Client: The target is an Antitoxin SocA-like Panacea domain-containing protein from Bacteroidota.

Target sequence: MKSIDLGHIVTHFINQKGDTISHKKLHKLIYYVEAWNLVHLNIPIVDENFEAWVHGPVIPQLYQELKEFGFNDIKVVNDEFDTVDEEIEAIIRKNNLTTDQLDLIYSVLNKYGGLNSLELELLTHNEVPWIEARNGYAPHQPCNNIITKERMKEFYSAMN

Starting minibinder: MFFSSKLSKREQLEEYYKGLLRLLKIYQIVIAEEINTDEPFAKFDMKELQTLKKYIKETKEKLQ

Modelled complex:
Amino acid sequence: MKSIDLGHIVTHFINQKGDTISHKKLHKLIYYVEAWNLVHLNIPIVDENFEAWVHGPVIPQLYQELKEFGFNDIKVVNDEFDTVDEEIEAIIRKNNLTTDQLDLIYSVLNKYGGLNSLELELLTHNEVPWIEARNGYAPHQPCNNIITKERMKEFYSAMN
Amino acid sequence: MFFSSKLSKREQLEEYYKGLLRLLKIYQIVIAEEINTDEPFAKFDMKELQTLKKYIKETKEKLQ
């Protein structure tokens, strides 16, 4: 599925708990959804690749989409649907999401969704997939190296 | 999740503190660049810098 569609699911989940979500936190939650989907379902759910940016894993296309719409705290704003539940149901049908895929998405969000963006940043900075993709770069230096999904699967499988 | 379960609570807090100090240096450099290039996320990063400084102070107090 496209990361923006997954982003709507993630944002809705956080908003239903009475919280808002930053663009940095959104990227990290999508990263962990992909990581655990690779581990438990053996296939990617996210179409795009992650890059090893300064503040953790980022999908460059999603970053540009979020930058265009602004940027403090993200709210789902889509007036094509009467309710957010109808929007989420449409995303499920569009992407042919299985019950197993949905259960895993929500399980990941329950595990990580209570962490703030700084805590998630620290978490990714201490994990091999991001660290190895940064090899040869200073901590503050911009980097566009890909965090491979193969390395994600290998690392998070060993944590399981 | 944040810390290895093999470490003591104090060792976990020390590693967290070191992580926060490393992030502080990164945030200061990156925010200066974001302001210079008029990046739209600069305000958000400044807010996160304030939160980061708060966590550094609190963590240092716990270690004393």

Consultant: Every structure and outcome here is a computed prediction, with no experiment to confirm it.

Client: True or false: F2L, L23M, I29N and E48L together would cost the binder some binding.

Consultant: True, predicted binding falls sharply. In the parent, our best design so far, first-helix L23 and I29 rest on target E121, L122 and H140, while second-helix E48 pairs with target K24. The variant has no reliable pose, so no single substitution can be blamed.

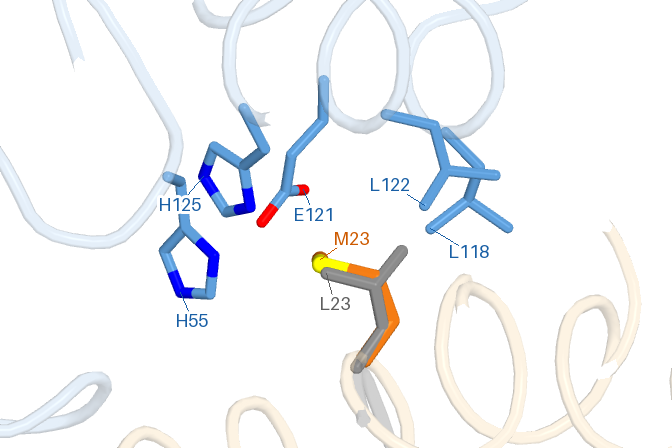
L23M overlaid on the parent's pose near target E121, L122 and H125, with the old side chain gray, the new orange and target residues blue. Only one of the repeated predictions is pictured each time, with dashes for its possible hydrogen bonds; a bond that most other predictions lack is treated as absent in the text.

Client: Are M1V, R22S, I26F and Y27V tolerated without loss of affinity?

Consultant: No, modelled affinity drops. The parent's I26 meets target P139, and its Y27 lies against target H55 and L118 and hydrogen-bonds to E121. Valine cannot make that bond, which may matter, but the variant cannot be placed with confidence.

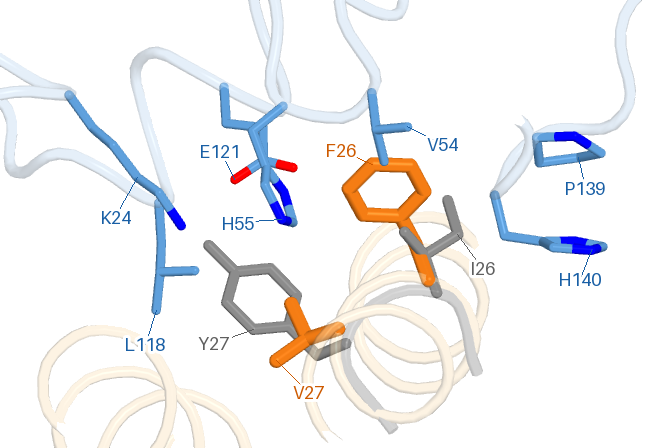
I26F and Y27V overlaid on the parent's pose near target H55, E121 and P139.

Client: How does F44D stack up against the parent?

Consultant: Ahead on predicted binding, so it becomes the parent. The second-helix phenylalanine lies against target S22 and K24, whereas aspartate only grazes target H23. A small acid plausibly suits this polar, positive patch better, though no new bond accounts for the gain.

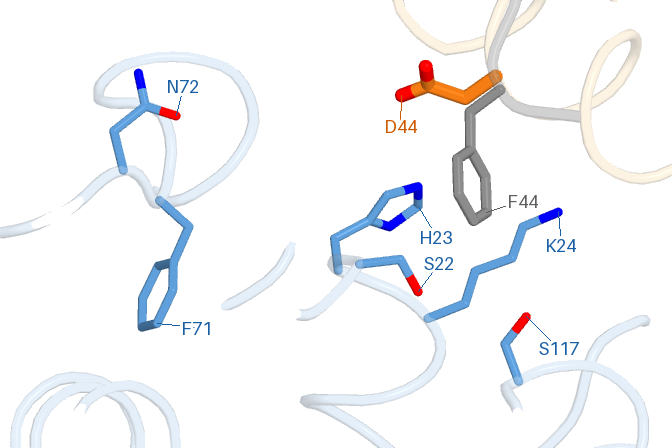
F44D beside target S22, H23 and K24.

Client: Would a variant with M1Q, Y16K, F41A and D45N bind better or worse?

Consultant: Better, by prediction, and all four carry forward. Binder position 16, in the first helix, trades contact with target L122 for a salt bridge to E119. In the second helix, A41 gives up most packing around target H23, Y63 and K67, and N45 hydrogen-bonds to target K24 in place of a salt bridge. Binder D44 also gains a bond to target H23. The credit cannot be divided.

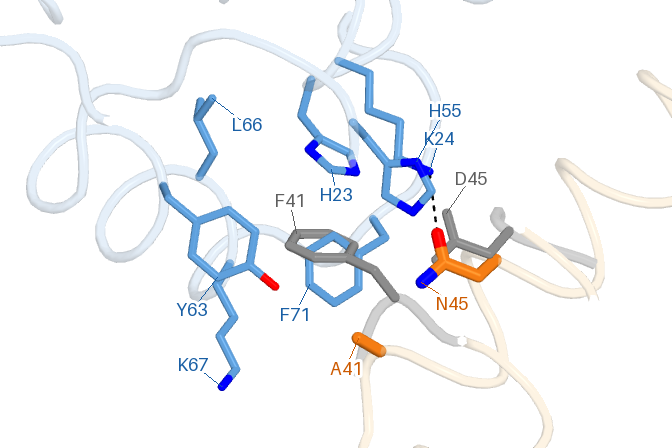
F41A and D45N near target H23, K24, Y63 and K67.

Client: Rank I35K with D44H against the parent: which binds more strongly?

Consultant: The parent is expected to. Binder position 35 has no lasting contact either way. Histidine 44 reaches target K24 and the F71 backbone but lacks aspartate's bond to target H23. Losing that bond or the negative charge may be the cost.

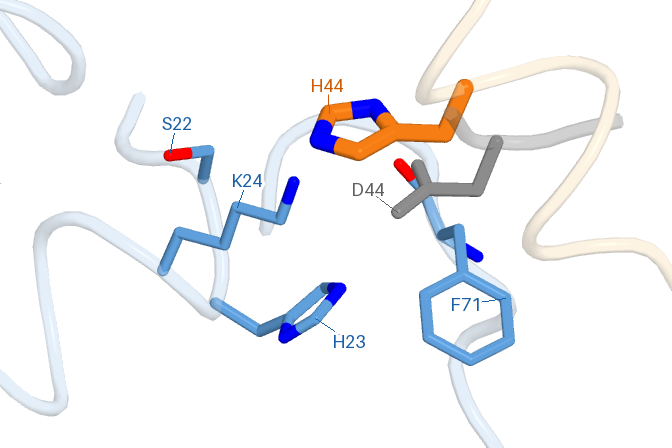
D44H beside target H23, K24 and F71.

Client: True or false: E48K would cost some binding.

Consultant: False; predicted binding is about the same, and the parent stays. Glutamate's contacts with target S117 and L118 give way to a lysine near the like-charged target K24. New contacts elsewhere, including binder R22 with target N126, may compensate.

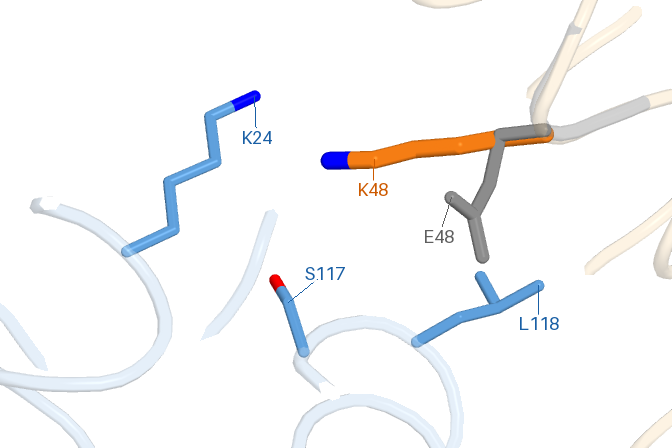
E48K near target K24, S117 and L118, with the parent overlaid on the new pose.

Client: Is G19M with N45D tolerated without loss of affinity?

Consultant: No, computed affinity declines. Binder M19 adds first-helix packing against target L122 and N126, and binder D45 forms a salt bridge with target K24. However, binder K16 loses its bridge to target E119, so the additions may come at a price elsewhere.

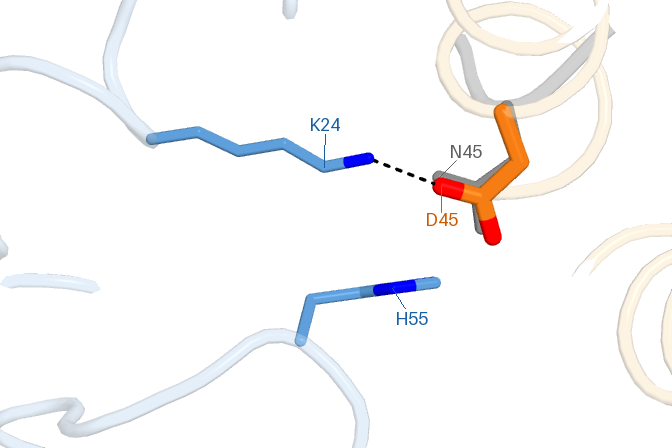
N45D near target K24 and H55.

Client: How does N45T compare with the parent?

Consultant: It falls behind in predicted binding. Asparagine hydrogen-bonds to target K24, while threonine holds no lasting contact, and binder Y27 and D44 lose bonds to target K24 and H23. The shorter, branched side chain seems unable to support this polar network.

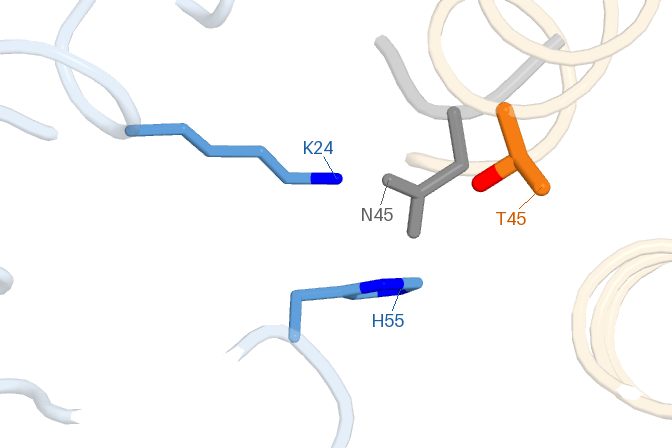
N45T near target K24 and H55.

Client: Would a variant with F2H, L20V, R22L and L23Y bind the target more or less tightly than the parent?

Consultant: Far less tightly, in the prediction. The parent's loop residue F2 touches target L115 and L123, and its L20 and L23 cover target L122. Disturbing this hydrophobic cover could be responsible, but there is no trustworthy pose to show it.

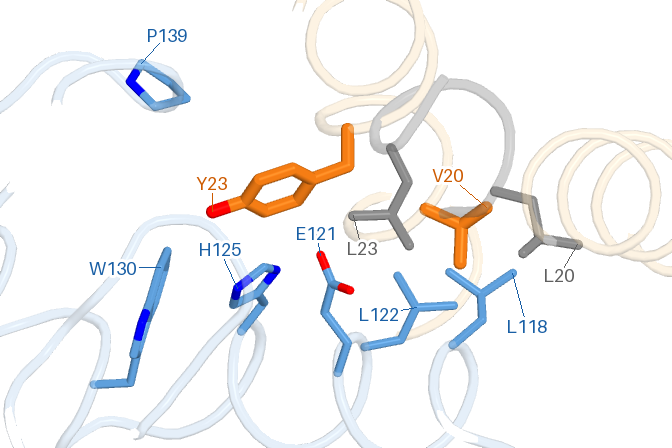
L23Y and L20V near target L118, E121, L122 and H125.

Client: Which binds more strongly, the parent or R22K with V30I?

Consultant: The parent, as modelled. On the first helix, position 22 loses its faint touch on target N126, and the larger I30 shifts from target H140 to V54. Binder D44 also loses target H23 and F71, suggesting that the effects spread to the other helix.

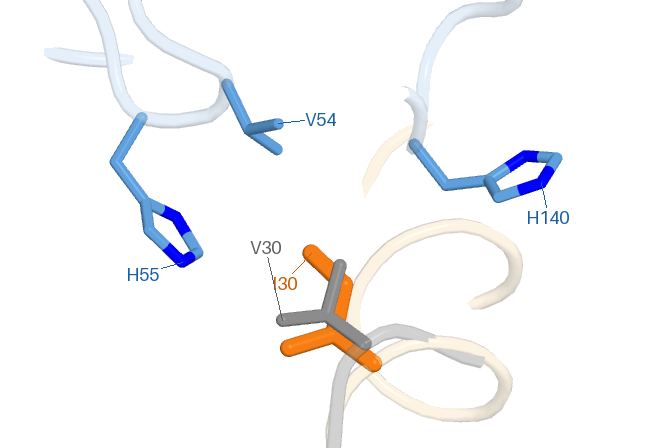
V30I near target V54, H55 and H140.

Client: True or false: G19A with R22K would weaken binding.

Consultant: True, predicted binding weakens. Binder A19 settles against target L122, but binder K22 has no stable partner and D44 loses its bond to target H23. R22K features in both this setback and the previous one, though never alone.

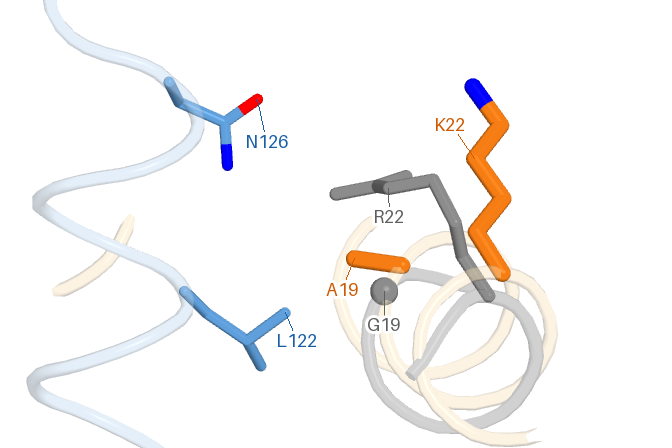
G19A and R22K near target L122 and N126.

Client: Is L52R tolerated without loss of affinity?

Consultant: No, affinity is expected to fall. This second-helix arginine keeps leucine's contact with target L118 and adds a salt bridge to E121, but binder Y27 loses its packing on the former and its bond to the latter. Arginine may be competing with a useful neighbor.

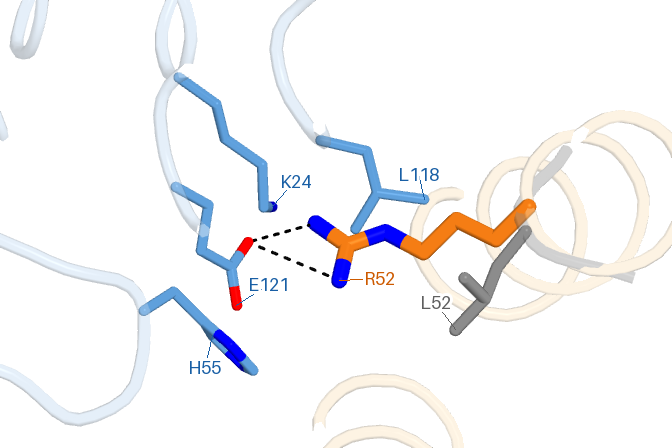
L52R near target L118 and E121.

Client: How does I26R stack up against the parent?

Consultant: Far behind in computed binding. Isoleucine rests on target P139; arginine keeps that contact, reaches target V54 and hydrogen-bonds to H125. These contacts do not explain the drop, though partly burying a charge could be costly.

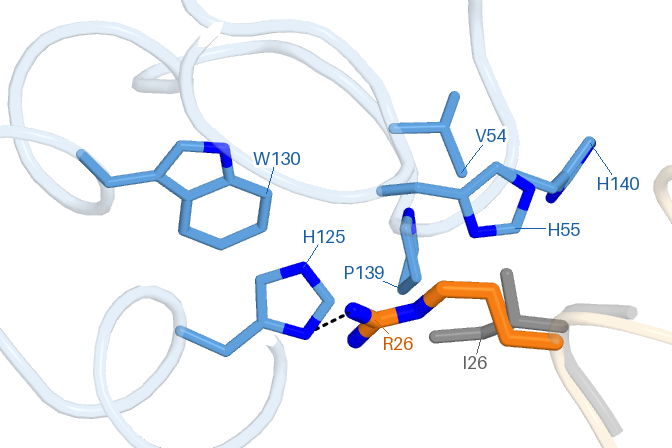
I26R near target V54, H125 and P139.

Client: Would Q1M, K16Y, G19Q and N45D bind better or worse than the parent?

Consultant: Neither; the predictions are about level, so the parent stays. Binder Y16 exchanges the salt bridge with target E119 for packing on L122. Binder Q19 bonds to target N126, and binder D45 pairs with target K24, while M1 stays uninvolved. The trades may cancel.

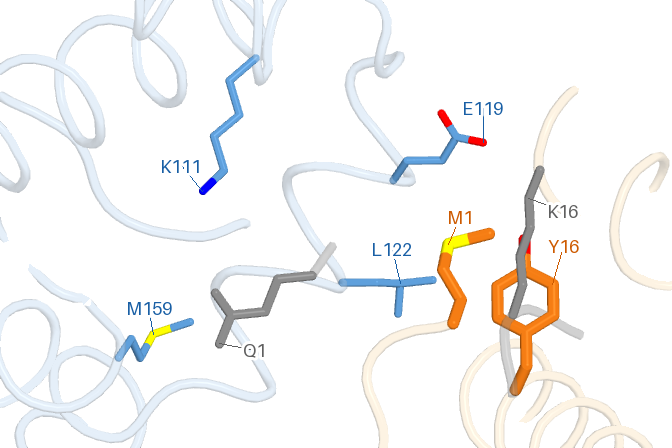
K16Y and Q1M with target K111, E119 and L122.

Client: Rank G19A with D44E against the parent.

Consultant: They look equivalent in predicted binding, and neither substitution is kept. Binder A19 only brushes the target, and E44 loses aspartate's contacts with target H23 and F71. A new salt bridge from binder E48 to target K24 may offset that.

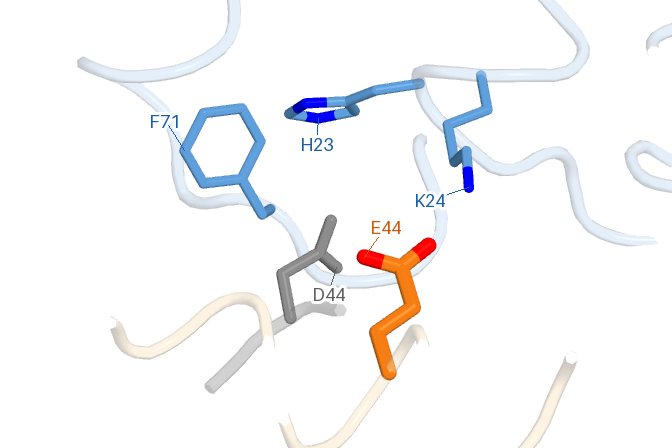
D44E near target H23, K24 and F71.

Client: True or false: L23F with Y55Q would cost some binding.

Consultant: False; modelled binding improves, and both join the parent. Binder F23 keeps leucine's contacts with target E121 and L122 and extends to H125. Second-helix Q55 stays against target L118 and adds a hydrogen bond to N116. The broader ring, the amide or both could be helping.

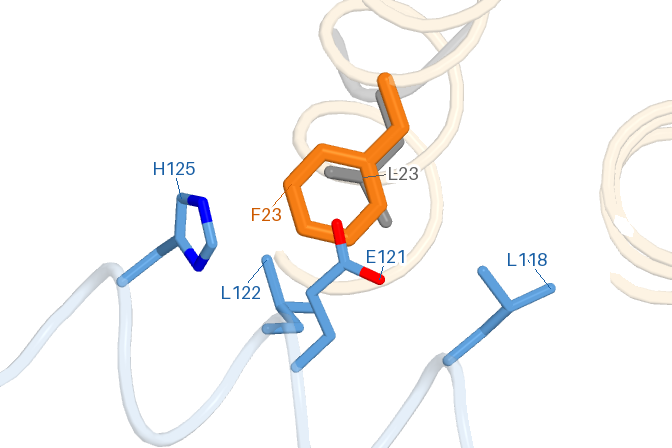
L23F near target E121, L122 and H125.

Client: Is E39L tolerated without loss of affinity?

Consultant: Yes, predicted affinity even improves, so it is kept. Glutamate, near the start of the second helix, scarcely reaches target K67, and leucine has no lasting contact. The benefit appears indirect: binder D38 and D44 gain salt bridges to target K67 and K24, and binder E48 regains its bond to target S117.

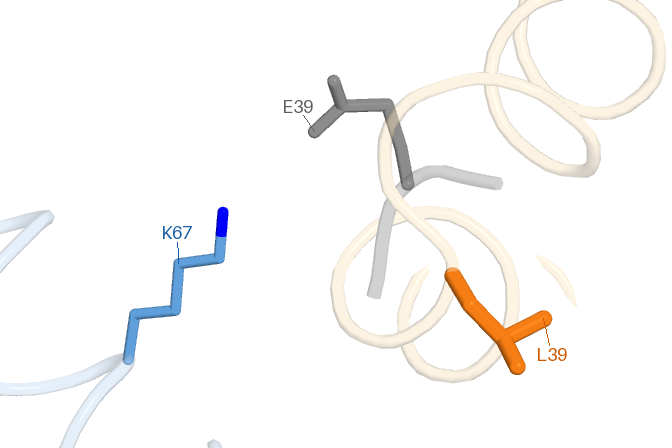
E39L near target K67.

Client: Which design is best overall?

Consultant: That variant, with far better predicted binding than the start and a confidently modelled interface. It carries M1Q, Y16K, L23F, E39L, F41A, F44D, D45N and Y55Q.

Final sequence: QFFSSKLSKREQLEEKYKGLLRFLKIYQIVIAEEINTDLPAAKDNMKELQTLKKQIKETKEKLQ

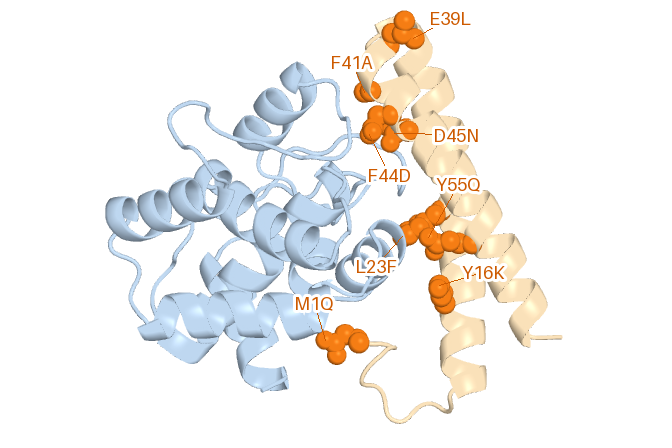
The final complex, with the target pale blue, the binder pale orange and side chains that differ from the start as orange spheres.

Client: What does this target want from a binder?

Consultant: The predictions favor a hydrophobic face with polar partners around it. Binder L20, F23, Y27 and L52 cover the target helix around L118 and L122, with Y27 also bonding to target H55 and E121. Aliphatic binder residues I26, I29 and V30 meet the target's P139 and H140 loop.

Near target H23 and K24, they favor an acid at binder position 44 and asparagine over threonine at 45. Binder K16 and D38 supply opposite charges to target E119 and K67, and binder Q55 bonds to target N116, although those contributions are never isolated. Binder position 48 tolerates charge reversal.

They disfavor arginine at binder positions 26 and 52, phenylalanine at 44, and added contacts that displace existing ones.